The target is an HTH cro/C1-type domain-containing protein from an unclassified Rhodococcus, and the sequence used here may be just one domain of it.

Target sequence: MPVFDLADRLRKSLRVSGMAVTEMADYLGITRETAGRYMNGHVRVPTATLRVWAMATNVPFEWLKDGVVPAELAAETQGAEPNRRTLD

The binder is a nanobody, numbered sequentially along its chain rather than by an antibody scheme.

Starting nanobody: QVQLQESGGGLVQPGGSLRLSCAASGDISRINLVGWYRQAPGHQRELVAVKNNSGNTAYTESVKGRFTISRDNARKMVYLQMNSLKPEDTAVYYCNALRIFRVGGRLKMYNYWGQGTQVTVSS

This is the structural model for those sequences.
């Protein structure tokens, strides 16, 4: 049964944001190899690293960490108006 | 453009406090992330603290509970309050700003760095 786990969300966050793995690794102060291990699910990712990853890729931390969509964001995207969170 | 200038470094005894300041030129309200990094001799630069536009923060584990990043957009300032300083905190501290910007659907990312300010924690 395929699942959408933390490793998938890490990769997705880079794809959506347009940030390369090497840019994220440089920003975090880690090697590209270590960032790759996170994105493949081989090692546990420290919570501070997840917070910074979420902030740099502009995704909610709760979604990155646990796959949970924050209630205020879910309401904005489901109902009233187009989400205009693209930075300009 | 954004230009960053740090101040507030110096020599302090273990257990002491310092507040670092970072003055920005340009529109800091469009900066996605502000942060502080440090580099000790013989080590790679490491991330210390980051703050985004929504007020969310992250700290490297070794400084949690001792350091606080803050931002004053009206004054175009970023601060790092450093309490309970240890010799291990000795480093050059750099202010950082990350601007993420869309041009015609393409994402562009700009890192801006200050020149650094020395913090030395020694008996």
């Amino acid at each position: 049964m395929p699942v959408f786990d933390l490793a998938d969300r890490l990769r997705k966050s880079l794809r959506v944001s347009g940030m390369a793995v090497t840019e994220m690794a440089d920003y975090l102060g880690i090697t590209r190899e270590t960032a790759g291990r996170y994105m493949n699910g081989h090692v546990r990712v420290p919570t501070a690293t997840l917070r910074v990853w979420a902030m740099a890729t502009n995704v909610p931390f709760e979604w990155l960490k646990d796959g949970v969509v924050p209630a205020e964001l879910a309401a904005e995207t489901q109902g009233a108006e187009p989400n205009r969170r693209t930075l300009d | 453009q954004v230009q960053l200038q740090e101040s507030g470094g110096g020599l302090v005894q273990p257990g002491g406090s310092l507040r670092l300041s970072c003055a920005a030129s340009g529109d800091i309200s469009r900066i996605n992330l502000v942060g502080w990094y440090r580099q000790a001799p013989g080590h790679q630069r490491e991330l210390v603290a980051v703050k985004n536009n929504s007020g969310n923060t992250a700290y490297t584990e070794s400084v949690k509970g001792r350091f606080t990043i803050s931002r004053d957009n009206a004054r175009k300032m970023v601060y790092l309050q450093m309490n309970s300083l240890k010799p291990e905190d000795t480093a050059v501290y750099y202010c950082n700003a990350l601007r993420i910007f869309r041009v015609g659907g393409r994402l562009k990312m700009y890192n801006y760095w200050g020149q650094g300010t020395q913090v030395t924690v020694s008996s």

The site is mostly helical. One stretch of the target runs from Ser17, through a loop at Gly18 and Met19, to Glu23, Met24, Asp26 and Tyr27. Another supplies Arg51, Val52, Met55 and Ala56. At the start, the nanobody's Leu33, Tyr37 and Leu98 gather around target Tyr27, its Leu47 and Ala58 rest on Val52 and Arg51, and its CDR3 reaches across to the loop. All structures and binding outcomes here are computed, not measured.

The first trial is Leu107Asn, in CDR3, where the leucine lies against target Ser17 and Gly18. Predicted affinity after the swap stands far above that of the starting design. The asparagine hydrogen-bonds to the backbone of Ser17 and touches Met19, while its own backbone pairs with Gly18. Binder Ile100 also reaches target Met19. The exposed backbone here probably suits a polar partner better than a greasy one. Asn107 is carried forward.

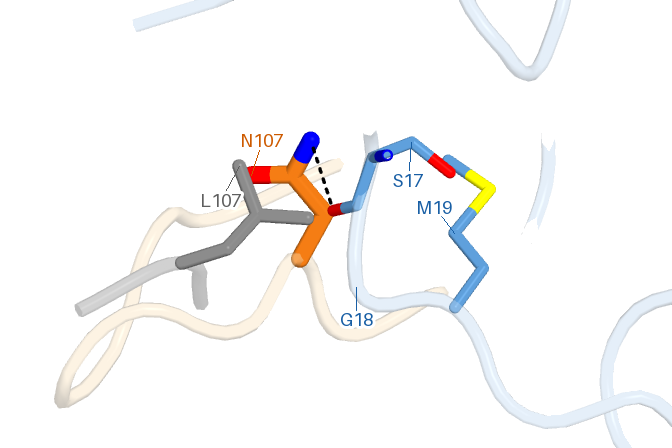
Leu107Asn beside target Ser17, Gly18 and Met19, with the old side chain in gray, the new one in orange and target residues in blue. Each close-up shows one of several predicted models, with close polar atoms joined by dashes; some don't hold up in repeat predictions, and the text doesn't count them.

Next comes Leu98Tyr/Asn107Leu. Leu98, in CDR3, sits against target Tyr27, and Asn107 makes the bonds just described. Benchmarked against the best design so far, this variant ranks far lower for predicted binding. It has no reliable pose to inspect. Giving up the bonds at 107 could be enough to explain the loss, so the tyrosine cannot be judged separately.

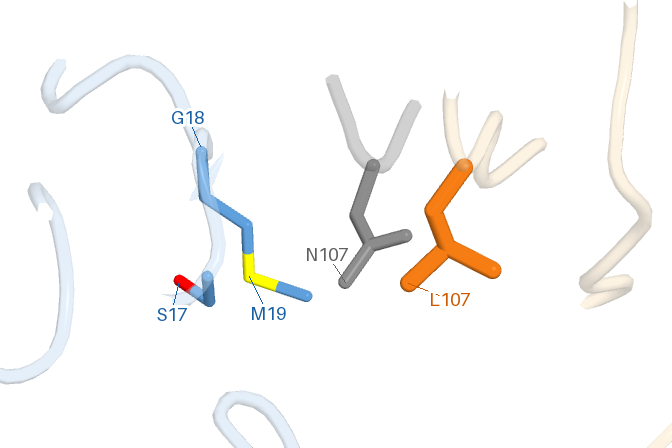
Asn107Leu near target Ser17, Gly18 and Met19, with the variant laid onto the earlier design's pose.

Leu98Val changes the same neighbor of target Tyr27, this time alone. In the model, the swap seems unfavorable to binding. Valine still touches Tyr27, but binder Ile100 and Asn107 both lose contact with target Met19. The shorter side chain may seat CDR3 less well. Leu98 stays.

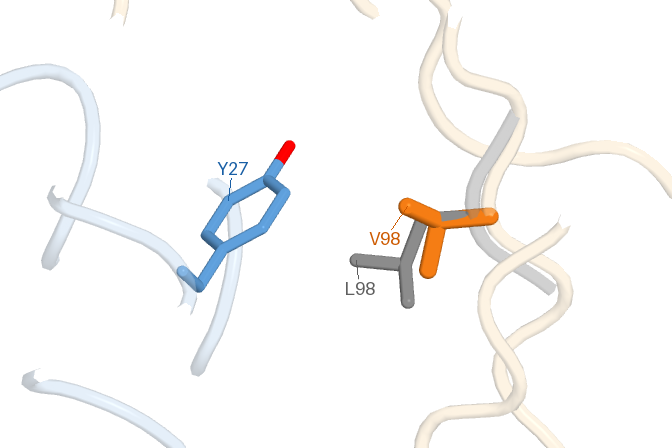
Leu98Val at target Tyr27, with the old binder laid onto the new pose.

Here Val50Thr is examined, at a CDR2 residue that rests on target Val52. Predicted binding is greatly diminished by it. The threonine contacts Met55 instead, and binder Asn107 loses its backbone bond to Gly18. Threonine has nearly the shape of valine, so the likely trouble is a hydroxyl placed against a hydrophobic patch.

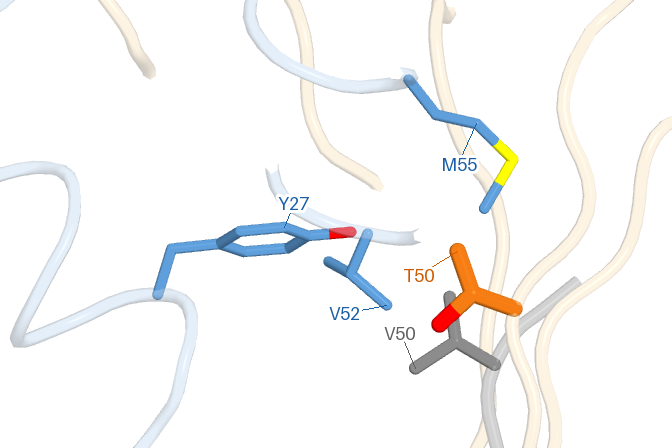
Val50Thr among target Tyr27, Val52 and Met55.

Val50Lys replaces that same contact with target Val52 by a long, charged side chain. Computed binding falls far below that of the best design so far. The model cannot place this variant with confidence. Burying a charge is costly, and together with the threonine result this suggests that position 50 needs to be nonpolar.

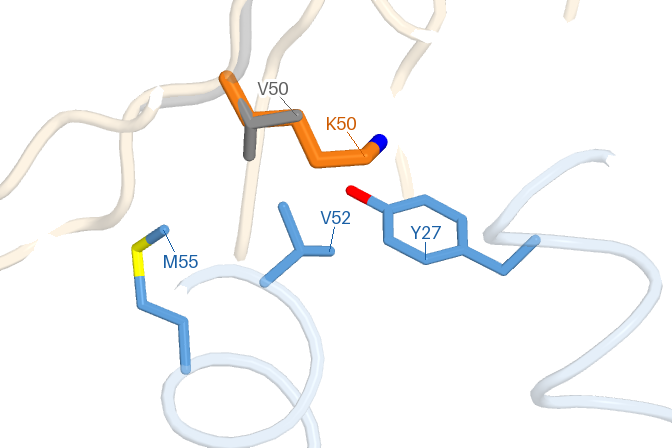
Val50Lys near target Tyr27, Val52 and Met55, with the variant laid onto the earlier design's pose.

The following trial is Met109Asn. This CDR3 methionine spans target Met19, Glu23 and Tyr27, and its backbone hydrogen-bonds to Glu23. The swap is expected to weaken the complex greatly. Asparagine keeps Met19 and bonds to Glu23, but it no longer reaches Tyr27. The whole pose shifts, and binder Ile100 leaves Met19. A short polar group apparently cannot fill the space that the long, flexible methionine occupies.

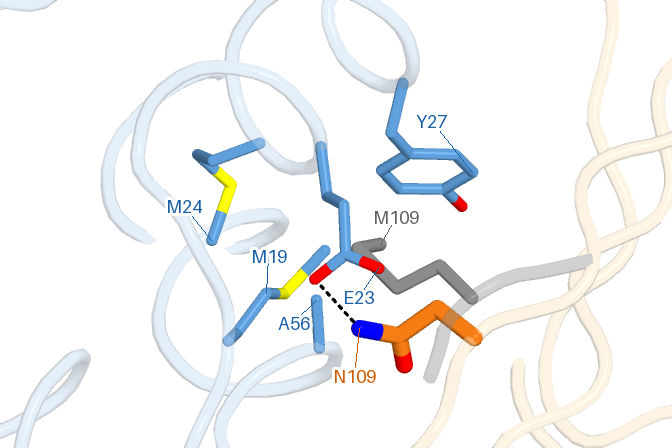
Met109Asn among target Met19, Glu23, Met24, Tyr27 and Ala56.

Asn56Glu/Lys108His pairs a CDR2 residue that only grazes target Met55 with a CDR3 lysine that forms a salt bridge to target Glu23. Predicted affinity after these swaps stands above that of the best design so far. Glu56 still only grazes Met55, His108 makes slight contact with Glu23, and binder Met109 gains a contact with target Met24. Losing the salt bridge may let CDR3 settle differently, but the contacts do not clearly explain the gain, and neither swap can be credited alone. Both are carried forward.

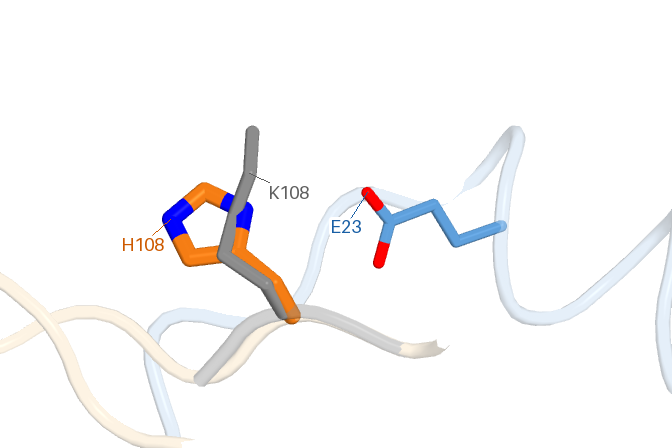
Lys108His beside target Glu23.

In Leu98Glu/Arg106Lys, the leucine is the one against target Tyr27, and the CDR3 arginine brushes target Gly18 and Ala20. The variant ranks far lower for predicted binding than the best design so far. No dependable pose emerges. A carboxylate in a hydrophobic spot is the more obvious suspect, although the two swaps are not separated.

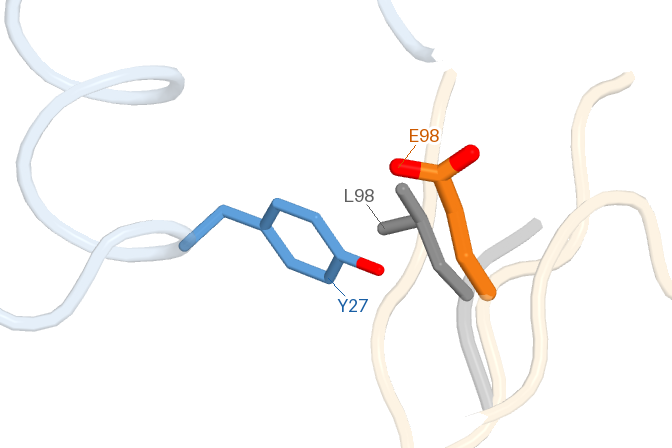
Leu98Glu at target Tyr27, with the variant laid onto the earlier design's pose.

Asn52Ile alters a CDR2 residue in light contact with target Met55. By the prediction, it seems highly unfavorable to binding, and the pose becomes uncertain. The slight original contact does not account for so large an effect. Perhaps a branched, hydrophobic side chain crowds the site or disturbs the shape of CDR2.

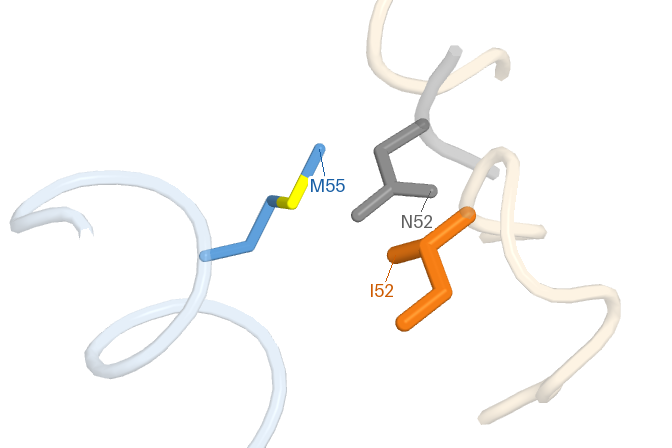
Asn52Ile beside target Met55.

Now Asn96Ile/Asn111Ser is examined, both in CDR3. Asn96 skims target Tyr27, and Asn111 skims Asp26 and Tyr27. Modelled binding is sharply diminished, and no trustworthy pose is found. These asparagines may help shape the base of CDR3, but their faint contacts do not tell us which swap is responsible.

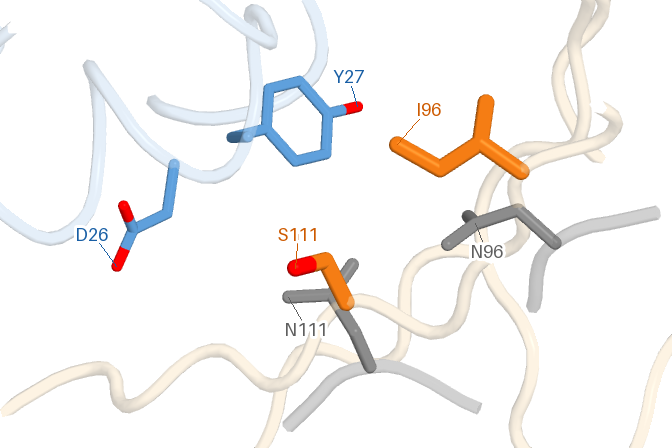
Asn111Ser and Asn96Ile near target Asp26 and Tyr27.

Asn111Gln lengthens by one methylene the side chain that only just meets target Asp26 and Tyr27. Computed binding goes up relative to the best design so far. The glutamine hydrogen-bonds to Asp26 and lies against Tyr27, so the extra reach probably brings the same amide within bonding distance. Gln111 is carried forward.

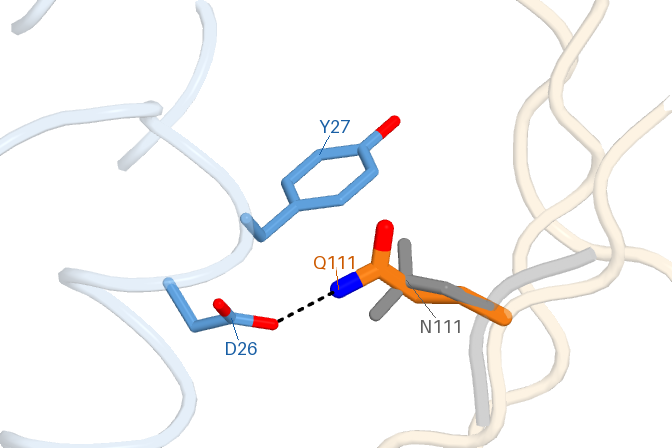
Asn111Gln beside target Asp26 and Tyr27.

Leu98Phe puts an aromatic ring where the leucine meets target Tyr27. It is expected to weaken the complex severely, and the model finds no convincing pose. With valine also worse, hydrophobicity alone is evidently not enough. The space seems to fit the size and shape of leucine.

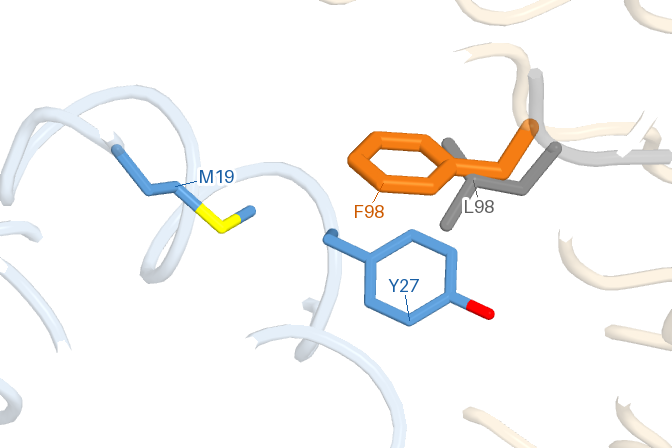
Leu98Phe near target Met19 and Tyr27.

In Asn52Ser/Arg102Pro, the asparagine now rests on target Met55, while the CDR3 arginine barely reaches target Ser17. Predicted affinity stands about level with that of the best design so far. Serine keeps the Met55 contact, and proline has no stable partner on the target. Binder Leu33, Val50 and Glu56 gain contacts on the second helical stretch, while Asn107 loses some with Ser17, so the changes may cancel. Position 52 appears to accept a small polar residue. Neither swap is kept.

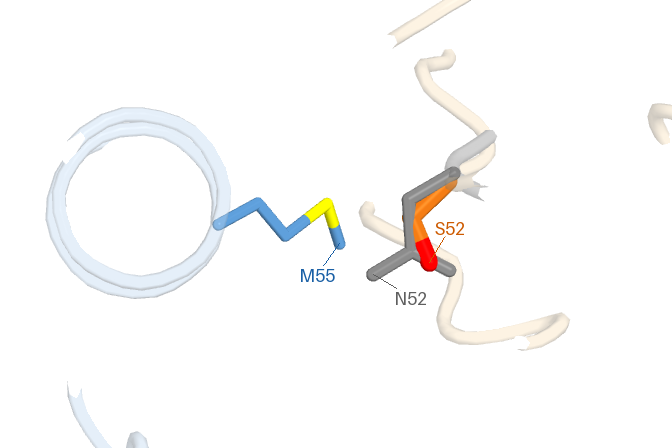
Asn52Ser beside target Met55.

Asn96Val/Arg106Gln changes two lightly engaged residues, the first near target Tyr27 and the second near Ser17 and Gly18. Against the best design so far, the variant ranks far lower for predicted binding. It cannot be placed reliably. This is another loss involving a branched hydrophobe at 96, but also another involving removal of Arg106, so the cause remains open.

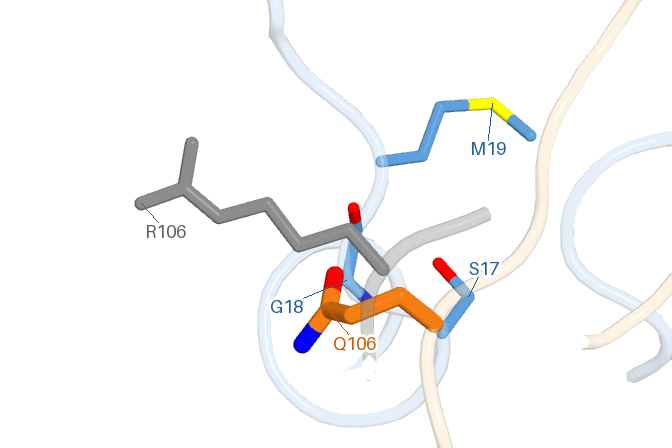
Arg106Gln near target Ser17, Gly18 and Met19, with the variant laid onto the earlier design's pose.

Arg102Leu replaces only the arginine that grazes target Ser17. It seems largely inconsequential for predicted binding. Leucine makes no lasting contact with the target, and binder Asn107 loses its packing against Ser17 at no evident cost. Position 102 probably lies at the margin of the interface. The arginine stays.

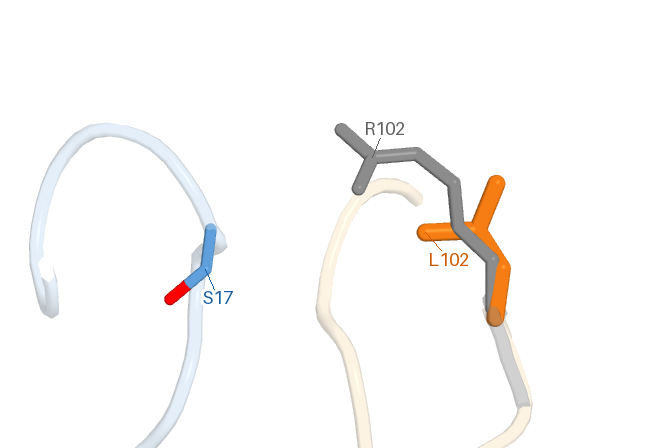
Arg102Leu near target Ser17.

Here Asn96Asp is examined, exchanging the amide that skims target Tyr27 for a carboxylate of similar size. Predicted binding is diminished by it. Aspartate touches Tyr27 just as lightly, but binder Gln111 loses its hydrogen bond to target Asp26. A negative charge may be unwelcome near this acidic stretch. Since no variant that replaced Asn96 held up, its neutral amide may be what suits the spot.

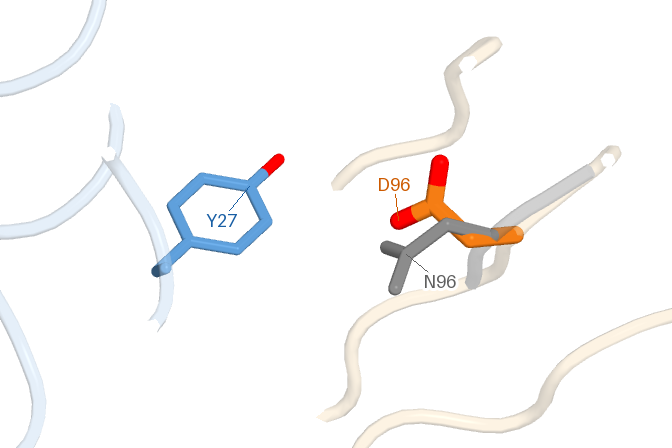
Asn96Asp beside target Tyr27.

The best design overall carries Asn56Glu/Leu107Asn/Lys108His/Asn111Gln. Its predicted binding is far better than that of the start, and its interface is modelled with confidence. In that model, binder His108 hydrogen-bonds to target Glu23.

Final nanobody: QVQLQESGGGLVQPGGSLRLSCAASGDISRINLVGWYRQAPGHQRELVAVKNNSGETAYTESVKGRFTISRDNARKMVYLQMNSLKPEDTAVYYCNALRIFRVGGRNHMYQYWGQGTQVTVSS

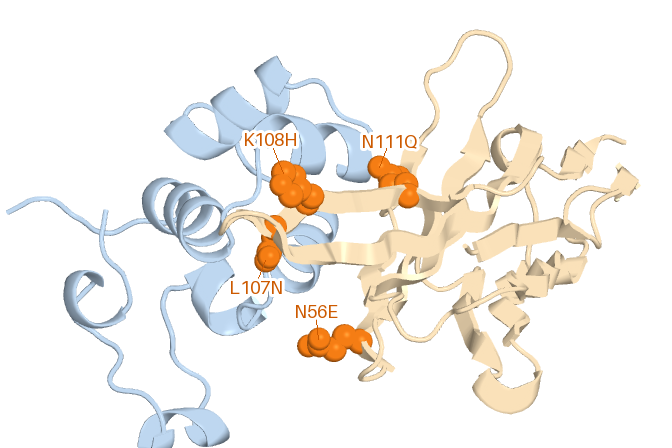
The final complex, with the target in pale blue, the binder in pale orange and the side chains that differ from the start as orange spheres.

The predictions favor a closely fitted, nonpolar core around target Tyr27, Met19, Val52 and Met55. On the binder, that means leucine at 98, a long hydrophobic methionine at 109 and a nonpolar valine at 50. Leu33, Tyr37, Leu47 and Ile100 complete the core, though they were never varied. At the rim, the predictions favor neutral hydrogen bonders of the right length: Asn107 for the backbone of target Ser17, and Gln111 for target Asp26. Glu56 and His108 are favored as a pair, and a salt bridge to target Glu23 appears dispensable.

Binder position 52 is best kept small and polar and 96 left as asparagine, while 102 tolerates change. Arg106 is safest left alone, since it was never tested singly. The predictions argue against polar or charged groups at 50, a smaller or aromatic residue at 98, a short polar one at 109, isoleucine at 52 and an acid at 96.